Designing a nanobody against the sporulation protein YabP

The surface of YabP covered by this nanobody had three parts: an exposed strand, a neighbouring strand running into a loop, and a largely hydrophobic stretch near the C-terminus. Nothing was tested at the bench; all structures and effects on binding were computed.

The target, YabP from Eubacteriales: MEDKVNSNTHHRLVINDRERVSITGVTDVISFDTDAVIIETEMGTLTIKGMDLHVNRLNLDKEELDLDGQIDSLEYSDGARYGSKGSWMSKLFG

The starting nanobody: QVQLQESGGGLVQAGGSLRLSCAASGNNFTLLRSGWYRQAPGKERELVAGIAFNGLADYADSVKGRFTISRDNAKNTVYLQMNSLKPEDTAVYYCAVLAFDFTPGNRSRPYWGQGTQVTVSS

Folding the sequences together gives this model.
Amino acid sequence: MEDKVNSNTHHRLVINDRERVSITGVTDVISFDTDAVIIETEMGTLTIKGMDLHVNRLNLDKEELDLDGQIDSLEYSDGARYGSKGSWMSKLFG
Amino acid sequence: QVQLQESGGGLVQAGGSLRLSCAASGNNFTLLRSGWYRQAPGKERELVAGIAFNGLADYADSVKGRFTISRDNAKNTVYLQMNSLKPEDTAVYYCAVLAFDFTPGNRSRPYWGQGTQVTVSS
Repeated sequence: MEDKVNSNTHHRLVINDRERVSITGVTDVISFDTDAVIIETEMGTLTIKGMDLHVNRLNLDKEELDLDGQIDSLEYSDGARYGSKGSWMSKLFG
Repeated sequence: QVQLQESGGGLVQAGGSLRLSCAASGNNFTLLRSGWYRQAPGKERELVAGIAFNGLADYADSVKGRFTISRDNAKNTVYLQMNSLKPEDTAVYYCAVLAFDFTPGNRSRPYWGQGTQVTVSS
């Protein structure tokens, strides 16, 4: 089964006006709060920090997430083997 | 607010099977990562199995090959199929979910079930 057909595993991030963010390839969600959003993607853990962060749309089947707010930073981390994906076996929530 | 209802626990002989269910209910929410913890008397609570919203699952080493976690998104329900049960599996099992609540907080929050007893007799 090809990735683009079944899993939508290609990760893309589009930022408009430092306010609106569209993300694909969201494989897991660690937390959503008004000042920080932490998600897993195929390219690593993505942390988005800001103010008044608001999720407009979350589509589980397509691995898509749209949010808006005042974006301060976006940071990827690969971490160690346990920090990029499988770390949830020590802790379900982040 | 999201509420969790656990079911399926009970008393079973070693080698037997049980299926736990955790049904989530509420208004305008989405279940994200979910899982099962267990706590035996005198021990710390431990994560047994977890499942992401896309169905990717992982397990504690002590239950790999015997337990299977699954989810039914249409029913907002998470299941734990427990096979080949051993006396050391005896514990209170807690459903735990991360849920995104669109109203009014627009944020994710952890929710916990009250726990269901599983007792495996030898």

Numbering runs sequentially along each chain, not by an antibody scheme. Each mutant was compared with the parent sequence, meaning the best design up to that point.

1. Predicted affinity for the target after D58E was reduced. In CDR2, Asp58 had rested against the target's Trp88 and Met89. The longer glutamate kept Met89 and hydrogen-bonded to Ser87 but gave up Trp88, so the new bond may not have paid for the lost packing.

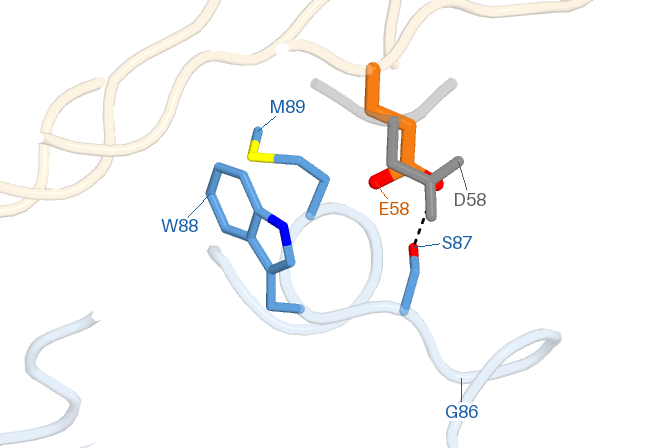
D58E near the target's Ser87, Trp88 and Met89, with the old side chain gray, the new one orange and target residues blue. These views use one predicted model apiece and draw its polar contacts as dashes; a bond that most other predictions lack is treated as absent in the text.

2. Due to G35S, the modelled interaction was undermined. Gly35 of CDR1 had only grazed the target's Leu92, and with serine there the binder could not be placed reliably. There may have been no room for a side chain.

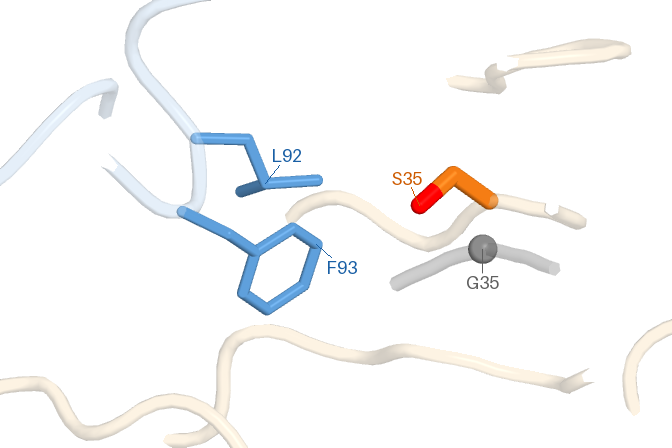
G35S beside the target's Leu92 and Phe93.

3. Introducing N106L gave a decline in predicted binding. Asn106 in CDR3 had lain against the target's His54 and Val55 and hydrogen-bonded to the Val55 backbone. Leucine, similar in size but unable to make that bond, merely brushed Val55 and Asn56.

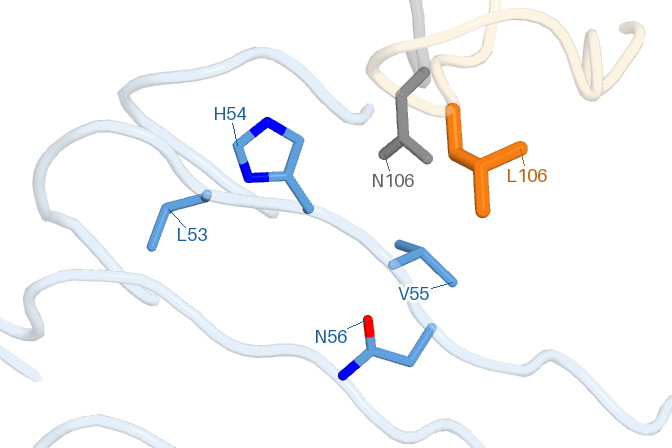
N106L with the target's His54, Val55 and Asn56.

4. The change was L32V, and the binder's predicted hold became much looser. Leu32 in CDR1 had packed against the target's Val29, whereas the mutant had no trustworthy binding position. Valine is shorter and branches closer to the backbone, so being hydrophobic was apparently not enough.

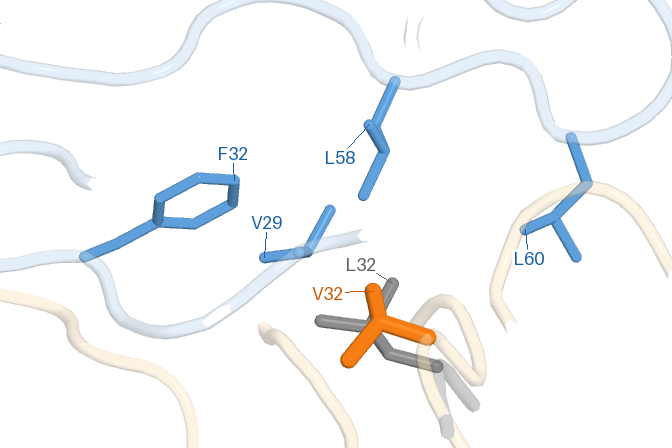
L32V among the target's Val29, Phe32, Leu58 and Leu60.

5. With I51W, the modelled association seemed to deteriorate sharply. Ile51 in CDR2 had made only glancing contact with the target's Trp88, and tryptophan left the complex uncertain. Its bulky ring may have disturbed the nanobody's own packing.

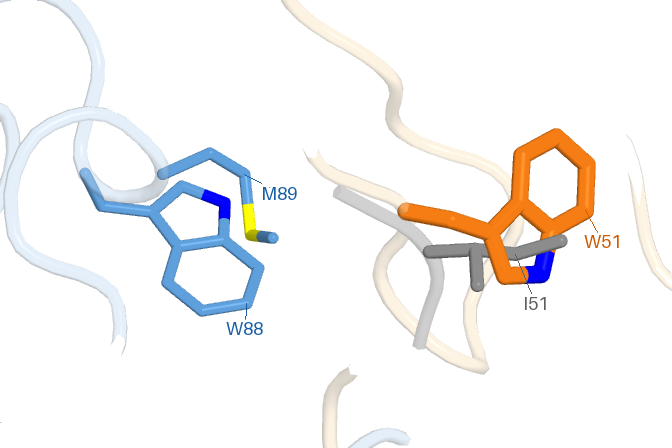
I51W near the target's Trp88 and Met89.

6. Predicted affinity after S108T was greatly improved. Ser108 in CDR3 had packed against the target's Phe32 and hydrogen-bonded to its backbone, partly through its own backbone. Threonine preserved all of this and added packing against Ser31. Elsewhere, the binder's Arg33 reached the target's Ile30 and Phe102 met Val55, although Ala52 left Asp28. Threonine keeps the hydroxyl, adds a methyl and favors an extended backbone, which probably suited pairing with a strand edge. This mutant became the parent sequence.

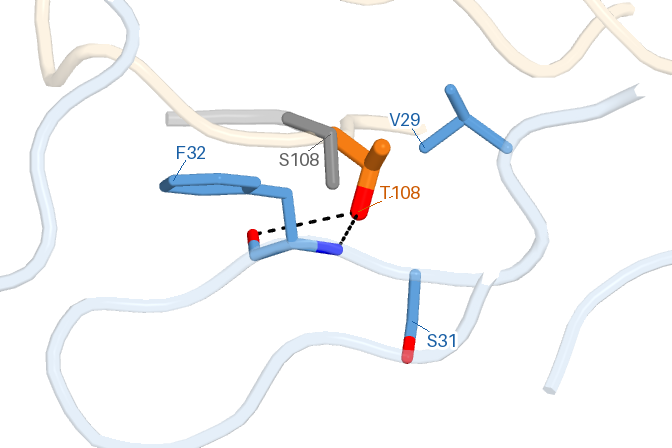
S108T alongside the target's Val29, Ser31 and Phe32.

7. Due to G35P, the computed interaction was badly undermined. Proline reached the target's Phe93, where glycine had just skimmed Leu92, but the framework residues Tyr37 and Leu47 both lost Leu92. Together with the serine mutant, this suggested that position 35 was best left without a side chain.

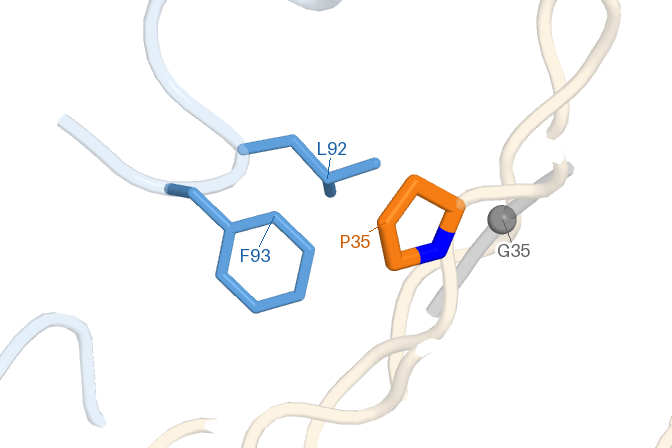
G35P beside the target's Leu92 and Phe93.

8. Introducing P110M brought a steep decline in predicted binding. Methionine at this CDR3 position touched the target's Phe93, as proline had. However, the binder's Tyr37 and Leu47 switched from Leu92 to Phe93, and Asn106 lost a hydrogen bond to the target's His54. The long side chain may have pushed the C-terminal stretch out of place.

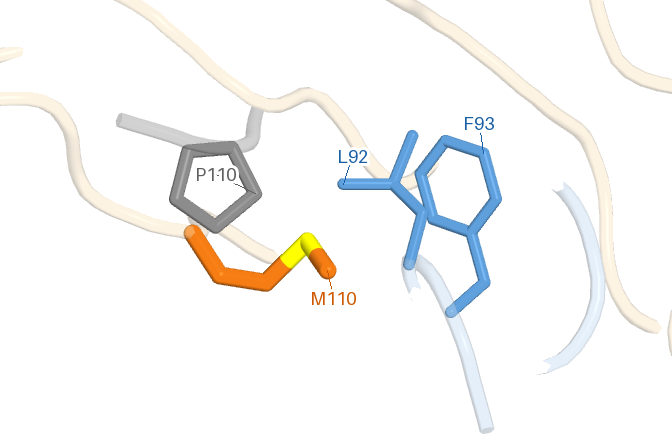
P110M with the target's Leu92 and Phe93.

9. The change was T108P, and the predicted hold was far looser. Proline still touched the target's Phe32, but the hydrogen bonds to its backbone and the packing on Ser31 were gone. Proline has neither a backbone NH nor a hydroxyl to donate, which likely broke the pairing with the strand.

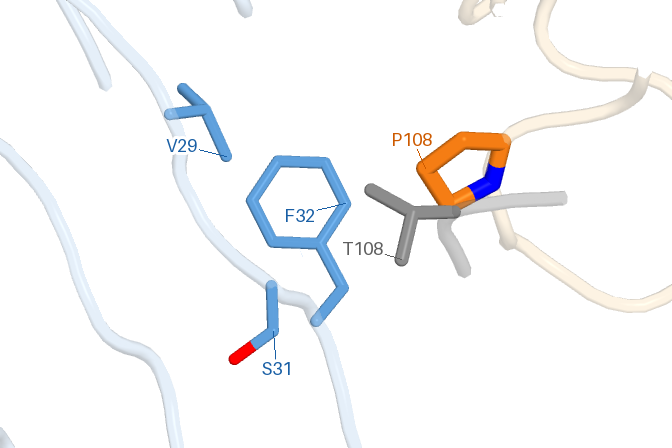
T108P alongside the target's Val29, Ser31 and Phe32.

10. With F102I, the modelled association seemed to deteriorate. The ring of Phe102 in CDR3 had leaned on the target's Val55, while isoleucine found no lasting contact, presumably for lack of reach. The binder's Arg107 also lost its salt bridge to the target's Asp33.

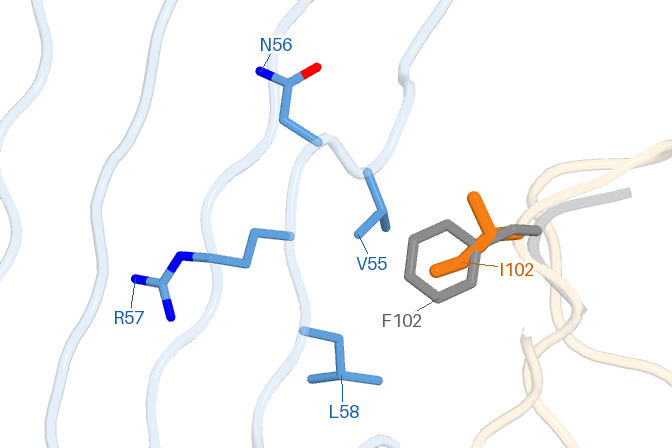
F102I near the target's Val55, Asn56, Arg57 and Leu58.

11. Predicted affinity after F53Y was improved. Phe53 in CDR2 had packed against Leu60 and Asp61 in the target's loop. Tyrosine kept both contacts and added a hydrogen bond to Asp61, a plausible gain where a hydrophobic residue sits next to an acidic one. The binder's Arg33 also gained packing on the target's Asp28 while losing a backbone bond to Ile30. Tyr53 joined Thr108 in the parent sequence.

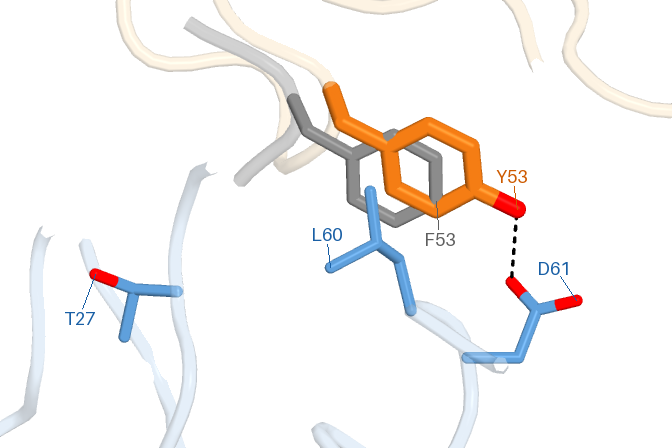
F53Y with the target's Thr27, Leu60 and Asp61.

12. Due to R107H, the predicted interaction was severely undermined. Arg107 in CDR3 had formed a salt bridge with the target's Asp33. Histidine, shorter and mostly neutral, still touched the aspartate but made no salt bridge, suggesting that the charge pairing mattered.

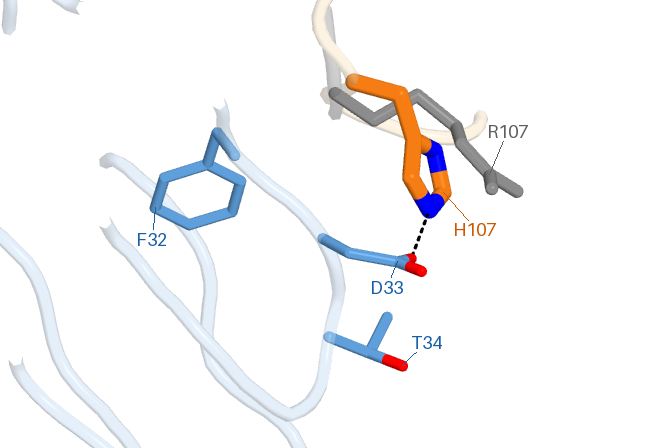
R107H near the target's Phe32, Asp33 and Thr34.

13. Introducing N106S produced a decline in predicted binding. Serine scarcely reached the target's Phe32 and His54, and asparagine's packing and hydrogen bond to the Val55 backbone disappeared. Leucine had offered size without polarity and serine polarity without size; the site appeared to need both.

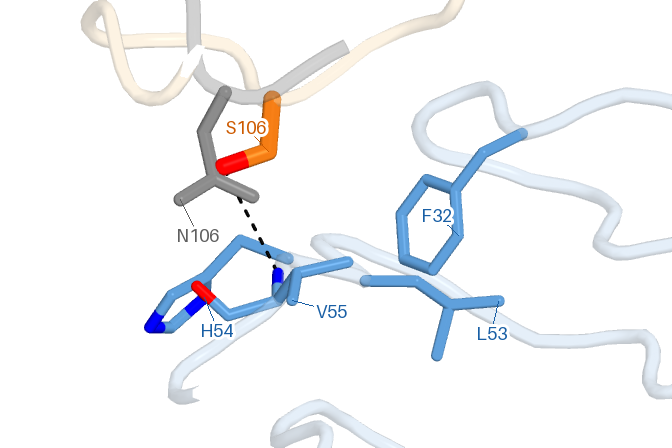
N106S among the target's Phe32, His54 and Val55.

14. The change was P110D, and the predicted hold was neither appreciably tighter nor looser. Aspartate kept proline's contact with the target's Phe93, and this time Tyr37 and Leu47 stayed on Leu92. Set beside methionine, this hinted that compactness counted for more than hydrophobicity here. The parent sequence kept its proline.

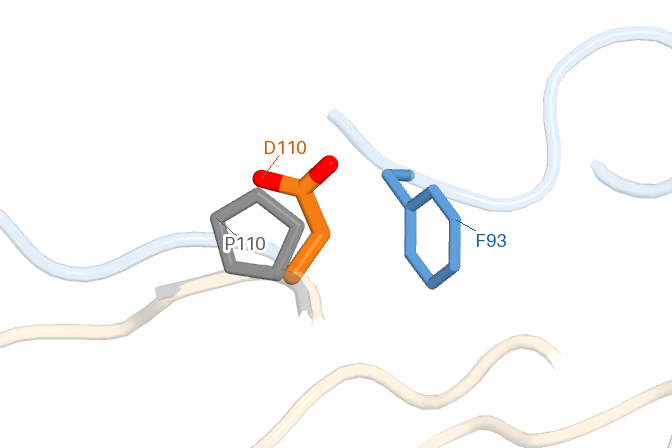
P110D next to the target's Phe93.

15. With L98Y, the modelled association seemed to deteriorate greatly. Both leucine and tyrosine at this CDR3 position packed against the target's Phe93, but the surroundings shifted. The binder's Arg33 traded its salt bridge with Asp28 for backbone bonds to Ile30 and Leu92, and Leu47 lost the target's Leu92. The larger ring probably crowded the site.

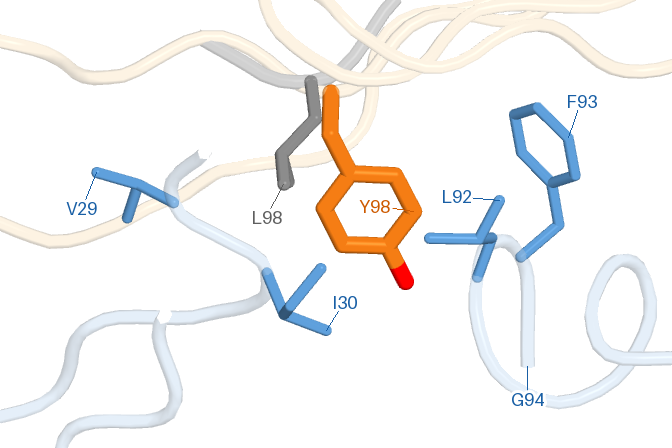
L98Y among the target's Val29, Ile30, Leu92 and Phe93.

16. Predicted affinity after D58E, now made in the parent carrying Thr108 and Tyr53, was essentially unchanged. Here the binder's Asp58 touched only the target's Met89, so it had no Trp88 contact to lose, unlike in the first mutant. Glutamate packed against Trp88 and Met89 and hydrogen-bonded to Ser87 and Trp88. The contacts did not explain why these additions brought no gain, and aspartate stayed.

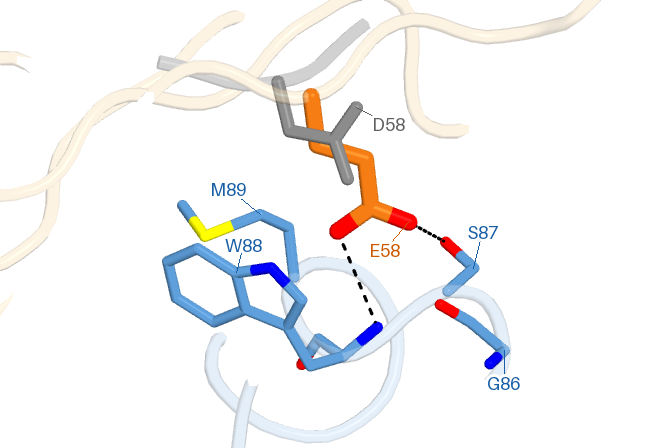
D58E near the target's Ser87, Trp88 and Met89.

17. Due to Y53L, the computed interaction was heavily undermined. Leucine kept the target's Leu60 and touched Asp28, but lost both the packing and the hydrogen bond with Asp61. The binder's Phe100 also parted from the target's Leu58. Across the three residues tried here, an aromatic ring seemed to span the loop, and a hydroxyl to anchor it further.

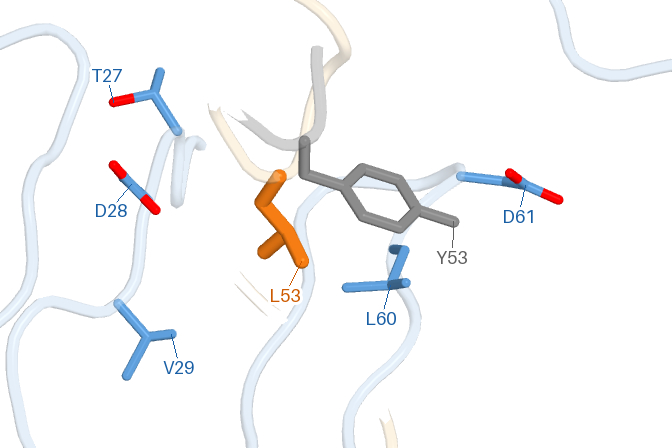
Y53L with the target's Asp28, Leu60 and Asp61.

The best design carried S108T and F53Y. It had a confidently modelled interface and was predicted to bind far better than the starting nanobody.

Its sequence: QVQLQESGGGLVQAGGSLRLSCAASGNNFTLLRSGWYRQAPGKERELVAGIAYNGLADYADSVKGRFTISRDNAKNTVYLQMNSLKPEDTAVYYCAVLAFDFTPGNRTRPYWGQGTQVTVSS

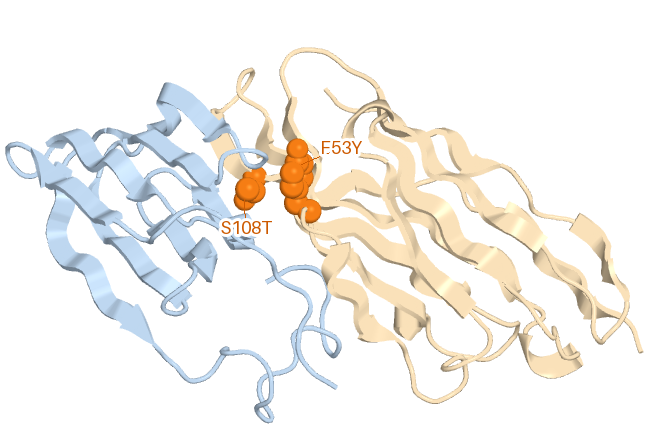
The final complex, with YabP pale blue, the nanobody pale orange and the side chains changed by S108T and F53Y as orange spheres.

Along YabP's exposed strand, the predictions favored threonine at binder position 108, hydrogen-bonded to the backbone of the target's Phe32, and leucine at 32 against Val29. Arginines at 33 and 107 paired with the target's Asp28 and Asp33. On the neighbouring strand and loop, they favored Asn106 for the Val55 backbone, Phe102 alongside Phe100 for packing on Val55, and Tyr53 for Leu60 and Asp61.

At the C-terminal stretch, the predictions favored leaving room: glycine at 35, leucine at 98 and a compact residue at 110, with the binder's Tyr37 and Leu47 resting on the target's Leu92. They argued against extra bulk there or at 51, proline at 108, shorter side chains at 32, 102 and 106, and the loss of the ring at 53 or the charge at 107.